# Designing an antibody Fv against a bacterial FMN reductase-like protein

The target is a bacterial NADPH-dependent FMN reductase-like domain-containing protein.

Target sequence, possibly a single domain: MGLLLFYFINLHGLNIKIINNIIMRSYNLKEKETYMKNILIISSSPRKTGNSQMLCEQFKAGAEFTGHKLNLIQLVEKKIGFCRACDVCMQNGGICILKDDMYEILEQFKKADVLVLATPVYFYGVSAQMKTFIDRTYPIWQNLGYKEVYYIISAGLGEDIINRSLGDLDGFVEHFQRYEIRGRIYATNVMEAGIVRSLPVLQEAYQMGKSV

Starting Fv, numbered sequentially along VH and along VL: VH: QVQLQQSDAELVKPGASVKISCKASGYELTSHNIHWVKQKPEQGLEWIGYIKISDGRIKYNEKFKGKATLTADKSSSTAYMQLNSLTSEDSAVYFCKMKSPDYWGQGTTLTVSS VL: DIVMTQSQKFMSTSLGNRVSVTCKASQNYMGSRAWFQQKPGQSPKTLIYSLTRRDSGVPDRFTGSGSGTDFTLTINNVQSEDLAEYFCQQYDPLGSTFGGGTKLEIK

The two are predicted to dock like this:
């Protein structure tokens, strides 16, 4: 055993470059396979079949292919009231008094290792559904652990109109004490629902989910 | 290992201005908020403000408005803090930092002496 | 402005003991709670973020706790390398405030 390793090292020194590449590739593959992550996808399109929702579905498929656990939430299908700014949650250990679907969403948010925030652009900003979700995270944000974050943004017009929506999302995520924005997917010039089905961005979303 | 590299210590006269730099070694700062913190002996830490290099968004502690001016150079991934109208009360160690990941610069000692 | 008060400026202890560093915020405000360690001649380092969560590489003998305006850093089984000053922080992206610090001395 020791003699074989000695023989290998002395005879193949010129192939150290190739061996290092193989070792680095094996290390990267092992790292990916070692860690299953909980992924929460917040889809805020008011249209159940909107472009941003389709991109969420592709991201989910890619991440599931890699072996991650997914929870995709379409906010339009949930009963979520507006924050009333009552501050009761600051006095009771982070429990909102509103009895709606946000309770279960917040439990998933606390458990998530990865957060995907998906929104269409409406009036240059995030959707009302996304803003409502963001406001309703107030009870728990002080106690969040590390989050990897991805953005998915769809816009009917060109890329120039995305900046304010990015600002809304960045402002939210910067409240996290430990985070990393790992990727951004922009689908521009997509006015009608379903247009992304024929665009390269569909595959980009799948590949980004697979890279998680 | 990635560290934030700050400019060297400064000895300056009252009434002058000084500009302290902060650059990441081997890491791009353009997407991060760079915070500035003042430390005087026996007075602890004071937060001065932050700048986001990518879009120039700035927030100041009200105590430091007019005293400190935060700027950034996107092309060099460098943040700057200028301190104006210096007095002996400005003598301190000044740190830049990132919140996530948790990186602190080595500190820049400023001495204001007549 | 929110004032962060650490009522004890100095604490003295022996190896292996348990110590608690306390901090009080002047208001119950939206903001994250953190604890920093600064060893002599070094830059500060985060120990605890988000009230209770240890930062990467921080030993489990450091714990954060608290509610409302009161929060505590507890150091169990104090080691010689724990000789440092400890600062609490309330952090929000719109502003940040530090406590005055507590120097821990080891007999």
């Amino acid at each position: 055993m020791g003699l074989l390793l000695f023989y290998f090292i002395n005879l193949h020194g010129l192939n150290i470059k190739i061996i290092n590449n193989i070792i680095m590739r094996s290390y990267n593959l092992k790292e990916k396979e070692t860690y299953m992550k909980n992924i929460l996808i917040i889809s805020s399109s008011p249209r159940k079949t909107g472009n941003s929702q389709m991109l969420c579905e592709q991201f989910k498929a890619g991440a599931e292919f890699t072996g991650h656990k997914l929870n995709l939430i379409q906010l339009v299908e949930k009963k979520i009231g507006f924050c009333r700014a009552c501050d009761v949650c600051m006095q009771n250990g982070g429990i909102c008094i509103l009895k709606d679907d946000m309770y279960e969403i917040l439990e998933q948010f606390k458990k998530a290792d990865v957060l995907v925030l998906a929104t269409p652009v409406y009036f240059y900003g995030v959707s009302a559904q996304m803003k409502t979700f963001i406001d309703r995270t107030y009870p728990i944000w002080q106690n969040l652990g590390y989050k990897e974050v991805y953005y998915i943004i769809s816009a009917g017009l060109g890329e120039d109109i995305i900046n304010r929506s990015l600002g809304d999302l960045d402002g939210f995520v910067e409240h996290f004490q430990r985070y990393e924005i790992r990727g951004r997917i922009y689908a521009t010039n997509v006015m009608e629902a379903g247009i992304v089905r024929s665009l390269p961005v569909l595959q980009e979303a799948y590949q980004m989910g697979k890279s998680v | 290992q990635v560290q934030l590299q700050q400019s060297d210590a400064e000895l300056v006269k009252p009434g002058a201005s000084v500009k302290i730099s902060c650059k990441a070694s081997g890491y791009e700062l353009t997407s991060h908020n760079i915070h500035w913190v003042k430390q005087k002996p026996e007075q602890g830490l004071e937060w001065i403000g932050y700048i986001k290099i990518s879009d120039g968004r700035i927030k100041y502690n009200e105590k430091f408005k007019g005293k400190a001016t935060l700027t950034a150079d996107k092309s060099s991934s460098t943040a700057y803090m200028q301190l104006n109208s210096l007095t002996s009360e400005d003598s301190a160690v000044y740190f830049c930092k990132m919140k996530s990941p948790d990186y602190w610069g080595q500190g820049t000692t400023l001495t204001v002496s007549s | 402005d929110i004032v962060m008060t650490q009522s004890q400026k100095f604490m003295s202890t022996s190896l292996g003991n348990r110590v608690s560093v306390t901090c009080k915020a002047s208001q119950n405000y939206m903001g994250s709670r953190a604890w920093f360690q600064q060893k002599p001649g070094q830059s500060p380092k985060t120990l605890i973020y988000s009230l209770t969560r240890r930062d990467s590489g921080v030993p489990d003998r450091f714990t954060g706790s608290g509610s409302g305006t009161d929060f505590t850093l507890t150091i169990n089984n104090v080691q010689s390398e724990d000789l440092a000053e400890y600062f609490c922080q309330q952090y929000d992206p719109l502003g940040s405030t530090f406590g005055g610090g507590t120097k821990l001395e080891i007999k």

All structures and binding effects described here are computed, and none is measured.

## VH p.Lys99Met and VL p.Arg53Met

How does predicted affinity change with VH p.Lys99Met and VL p.Arg53Met? It falls, so the starting design stays.

VH Lys99, in CDR-H3, hydrogen-bonds to the backbone of target Glu174 and Phe176 and rests against Gln177. Methionine keeps only the bond from its own backbone to target Arg178. In CDR-L2, VL Met53 lies along target Asn143, Leu144 and Gly145 but lacks arginine's bond to the Asn143 backbone. Both mutations remove hydrogen-bond donors, and either could explain the decline.

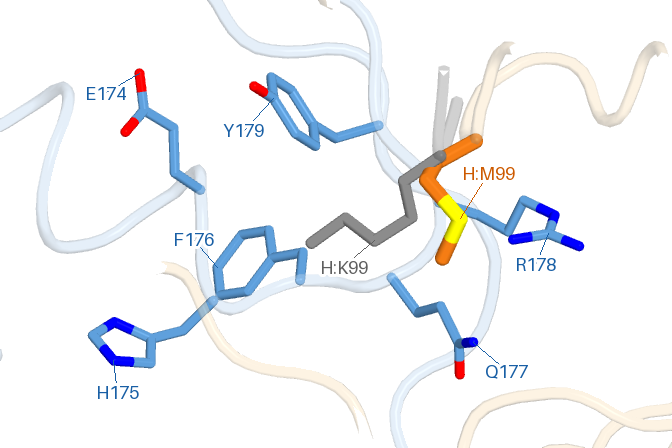
VH p.Lys99Met near target Glu174 to Tyr179, with the old side chain gray, the new one orange and target residues blue. Throughout, dashed lines are the polar contacts of just the one model drawn; the text counts only contacts that most of the models share.

## VL p.Ser50Leu and VL p.Arg53Leu

Is modelled binding tighter or looser after VL p.Ser50Leu and VL p.Arg53Leu? Much looser.

In CDR-L2, VL Ser50 hydrogen-bonds to the target backbone at Gln142 and Leu144, and VL Arg53 does so at Asn143. Leucine side chains cannot make such bonds, which may explain the loss, but this design yields no reliable binding geometry to inspect.

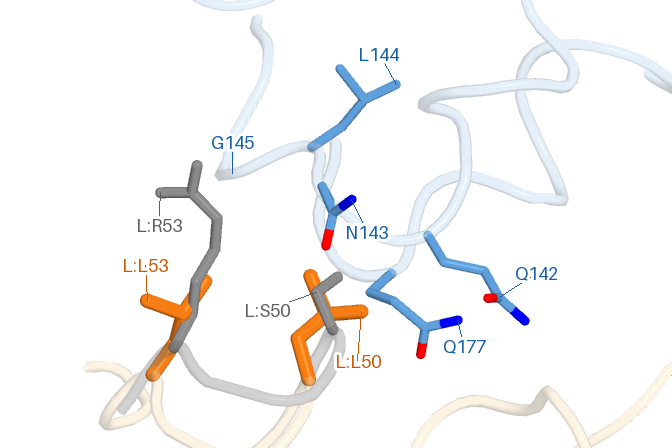
VL p.Ser50Leu and VL p.Arg53Leu with target Gln142 to Gly145 and Gln177.

## VL p.Met30Gln

Would you keep VL p.Met30Gln or drop it? Keep it: predicted binding improves, making this the best design so far.

VL Met30, in CDR-L1, leans on target Tyr138. Glutamine instead settles against target Met90, Gly93 and Gly94, and its backbone hydrogen-bonds to that of Met90. A polar side chain plausibly suits the accessible backbone of this glycine-rich stretch. The gain comes even though VL Ser50 loses its bond to target Gln142 and VL Pro93 leaves target His175.

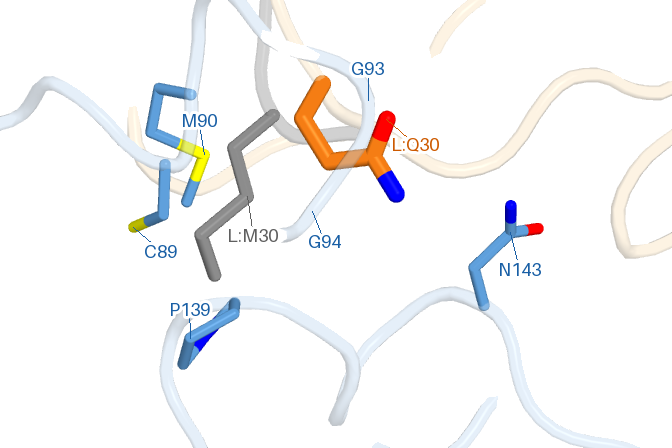
VL p.Met30Gln near target Met90, Gly93 and Gly94, with the old binder overlaid on the new pose.

## VL p.Tyr91Gln

What happens to predicted affinity with VL p.Tyr91Gln? It holds about steady, and tyrosine stays.

VL Tyr91, in CDR-L3, only grazes target Gln142, His175 and Gln177, and glutamine just brushes Gln177. The ring therefore seems to contribute little. Hydrogen bonds appear elsewhere, including one from VL Ser32 to target Gln177, without a net benefit.

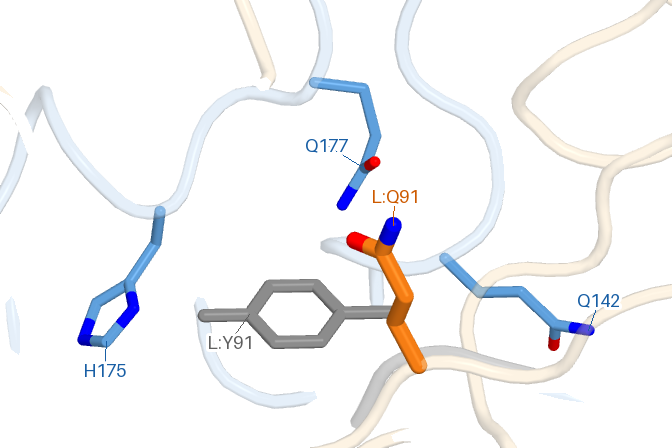
VL p.Tyr91Gln with target Gln142, His175 and Gln177.

## VH p.Lys52Ser and VH p.Ser100Asn

Should we expect tighter or looser binding from VH p.Lys52Ser with VH p.Ser100Asn? The prediction is far looser.

VH Lys52, in CDR-H2, forms salt bridges with target Asp170 and Glu174, while VH Ser100, in CDR-H3, bonds to the backbone of target Tyr179. Serine lacks lysine's charge and reach, and asparagine is bulkier than the serine it replaces. Either change could matter, but the mutant cannot be placed on the target with confidence.

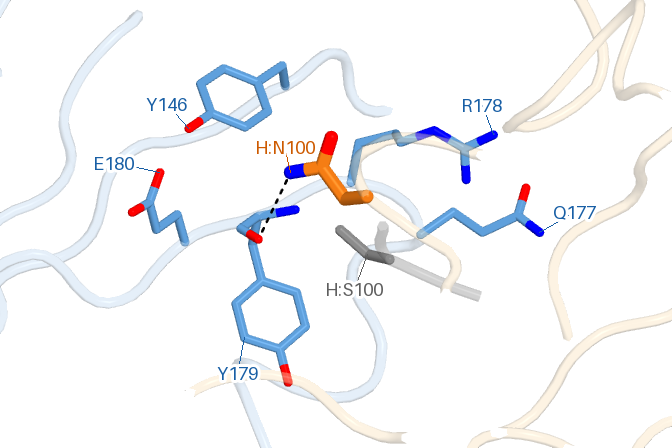
VH p.Ser100Asn with target Tyr146 and Gln177 to Glu180.

## VH p.Ser100Met

Is VH p.Ser100Met one to keep or to drop? Drop it, because computed binding suffers badly.

Methionine still presses against target Arg178 and Tyr179 and also reaches Tyr146, but serine's hydrogen bond to the Tyr179 backbone is gone. Extra nonpolar contact appears to be a poor substitute for a well-placed hydroxyl.

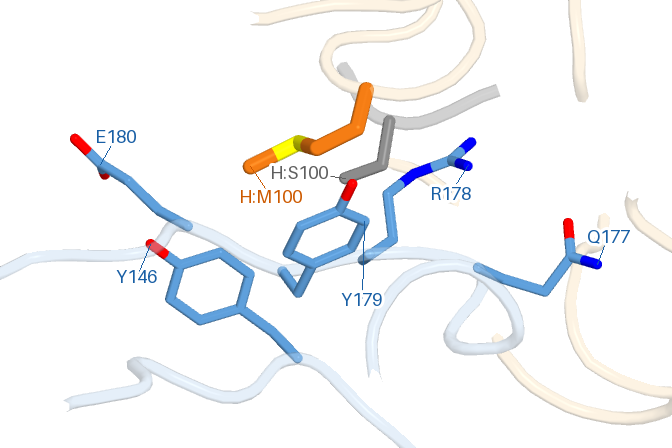
VH p.Ser100Met with target Tyr146, Arg178 and Tyr179.

## VH p.Ser31His and VH p.Lys99Tyr

How does predicted affinity respond to VH p.Ser31His and VH p.Lys99Tyr? It falls.

In CDR-H1, VH His31 rests on target Arg184, which serine hardly reaches. However, VH Tyr99 gives up lysine's hydrogen bonds and only skims target Gln177 and Arg178. The binder shifts, and VH Asp102 gains a salt bridge with target Arg178. Losing the lysine is a plausible cause, though neither mutation is tested alone.

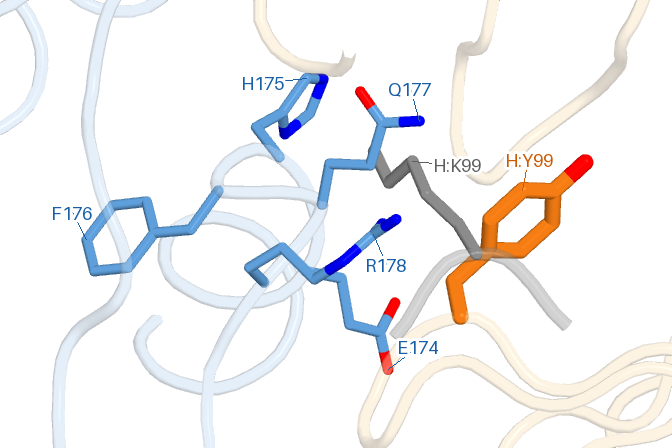
VH p.Lys99Tyr with target Glu174 to Arg178.

## VL p.Tyr91Trp and VL p.Pro93Lys

Tighter or looser after VL p.Tyr91Trp and VL p.Pro93Lys? Predicted binding is tighter, and both mutations join VL p.Met30Gln in the best design so far.

In CDR-L3, VL Pro93 sits against target Tyr138 and Trp141, whereas lysine forms a salt bridge with target Asp87. VL Trp91, like tyrosine, makes only glancing contact. The new charge pair is the likelier explanation, but the mutations arrive together, so neither can take the credit.

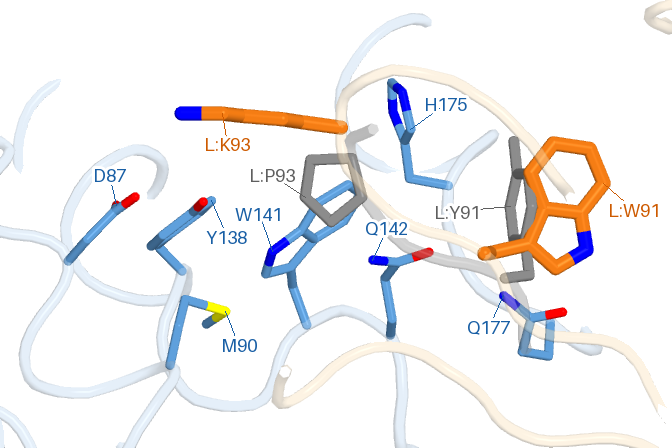
VL p.Tyr91Trp and VL p.Pro93Lys with target Asp87, Tyr138, Trp141, Gln142 and Gln177.

## VH p.Arg57Phe and VL p.Asp55Trp

Would you keep or drop the design with VH p.Arg57Phe and VL p.Asp55Trp? Drop it, as modelled binding weakens sharply.

VH Arg57 (CDR-H2) pairs with target Glu174, and VL Asp55 (CDR-L2) with target Arg178. Phenylalanine finds no lasting contact, while tryptophan lies against Arg178 without balancing its charge. VH Lys52 also loses its bridge to target Glu174, and VH Lys99 its backbone bond to target Arg178. Aromatic bulk apparently cannot replace this charged network.

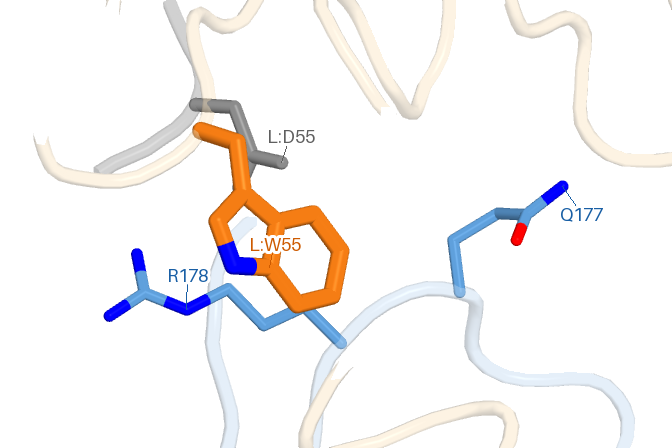
VL p.Asp55Trp with target Gln177 and Arg178.

## VH p.Ser31Asp

What does VH p.Ser31Asp do to predicted affinity? It leaves it roughly level, so serine stays.

Neither residue holds a stable target contact at this CDR-H1 position, so the added negative charge probably has little to act on.

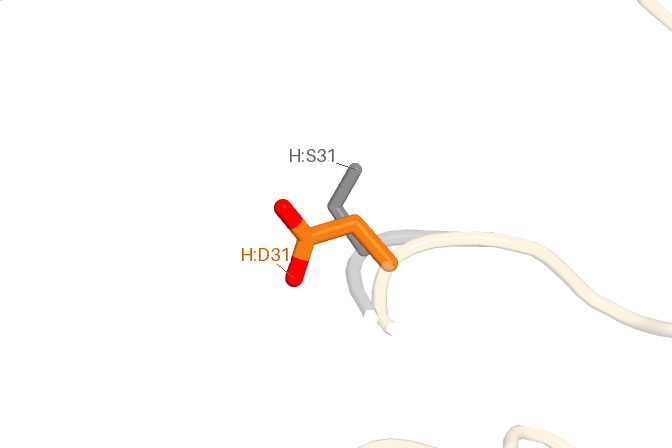
VH p.Ser31Asp, with no target residue near enough to draw.

## VL p.Gly31Ser

Is computed binding tighter or looser with VL p.Gly31Ser? Neither, really, and the mutation is not retained.

VL Gly31, in CDR-L1, lightly touches target Gln142 and Asn143. Serine bonds to Asn143 through its own backbone. Nearby changes may cancel out: VL Tyr29 gains a hydrogen bond to target Asp87, for example, while VL Asn28 loses one to target Gln91.

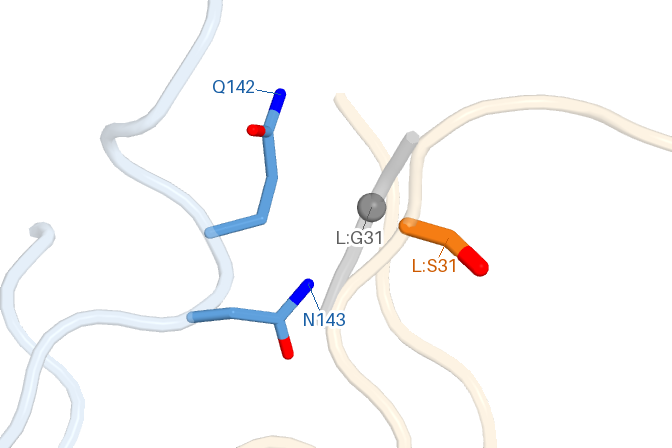
VL p.Gly31Ser with target Gln142 and Asn143.

## VL p.Gly31Leu

Keep or drop VL p.Gly31Leu? Either would do, since predicted binding hardly shifts. Glycine is carried forward.

Despite its size, leucine only grazes target Met90 and Gln142, and neighbouring hydrogen bonds are both gained and lost. Together with the serine result, this suggests a tolerant position at the interface's edge.

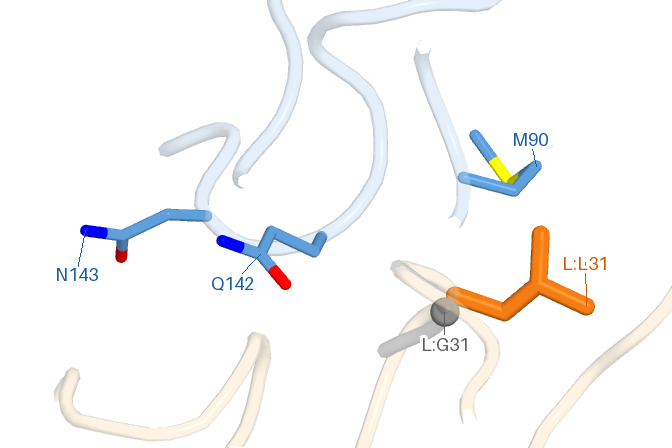
VL p.Gly31Leu with target Met90, Gln142 and Asn143.

## VH p.Ser100Gly

Where does predicted affinity go with VH p.Ser100Gly? It falls steeply.

Glycine loses the hydrogen bond to the backbone of target Tyr179 and keeps only faint contact with Gln177, Arg178 and Tyr179. A new bond from VH His32 to target Tyr179 does not compensate. Since larger and smaller replacements both fare poorly, serine's hydroxyl and compact fit probably matter.

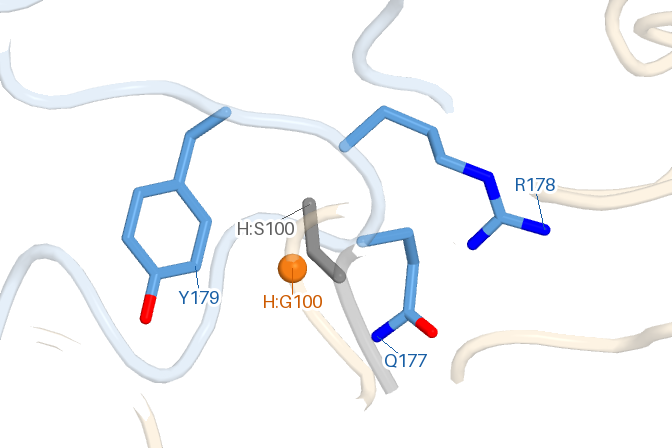
VH p.Ser100Gly with target Gln177, Arg178 and Tyr179.

## VH p.Ser100Gly and VL p.Asp55Glu

Tighter or looser when VH p.Ser100Gly comes with VL p.Asp55Glu? Predicted binding is looser than for the best design so far, so neither is kept.

Glycine again lacks the bond to target Tyr179. VL Glu55 preserves the salt bridge with target Arg178 and also lays its longer side chain against it. The loss is milder than with glycine alone, suggesting partial compensation, although glutamate is untested alongside VH Ser100.

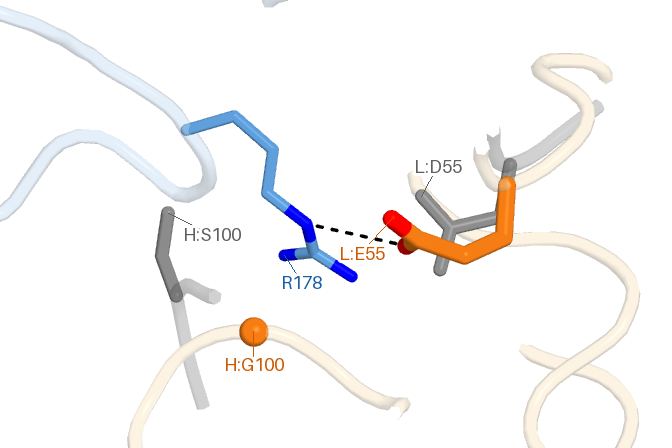
VH p.Ser100Gly and VL p.Asp55Glu near target Arg178, with the old binder overlaid on the new pose.

## The final design and what the predictions favor

The best design overall carries VL p.Met30Gln, VL p.Tyr91Trp and VL p.Pro93Lys. Its predicted binding is far better than the starting design's, with moderate confidence in the modelled interface.

Final sequence: VH: QVQLQQSDAELVKPGASVKISCKASGYELTSHNIHWVKQKPEQGLEWIGYIKISDGRIKYNEKFKGKATLTADKSSSTAYMQLNSLTSEDSAVYFCKMKSPDYWGQGTTLTVSS VL: DIVMTQSQKFMSTSLGNRVSVTCKASQNYQGSRAWFQQKPGQSPKTLIYSLTRRDSGVPDRFTGSGSGTDFTLTINNVQSEDLAEYFCQQWDKLGSTFGGGTKLEIK

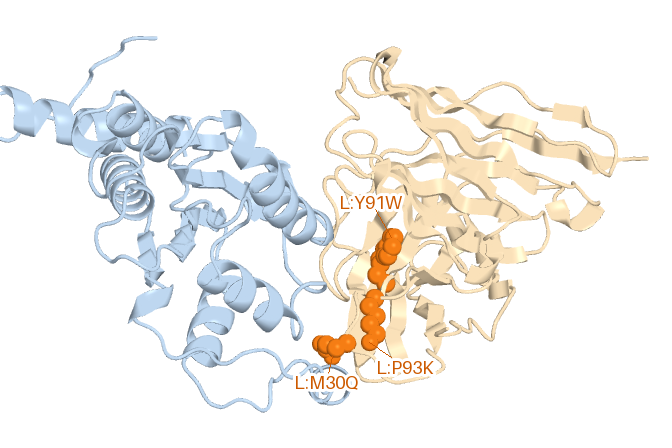
The final complex, with the target pale blue, the binder pale orange and side chains that differ from the start as orange spheres.

The predictions favor complementary charges: VH Lys52 and VH Arg57 facing the target's acidic Asp170 and Glu174 patch, an acidic residue at VL 55 for target Arg178, and probably VL Lys93 for target Asp87. These positions change only in paired mutations, so their individual importance is uncertain.

They also favor polar residues along the target's backbone. The clearest cases are VH Ser100 at target Tyr179 and VL Gln30 beside target Met90, Gly93 and Gly94. Hydrogen-bond donors at VH Lys99, VL Ser50 and possibly VL Arg53 also look worth preserving, whereas VH 31, VL 31 and VL 91 appear tolerant.

Avoid replacing VH Ser100 or trading salt bridges and hydrogen bonds for hydrophobic bulk: every design that does so is predicted to bind more weakly.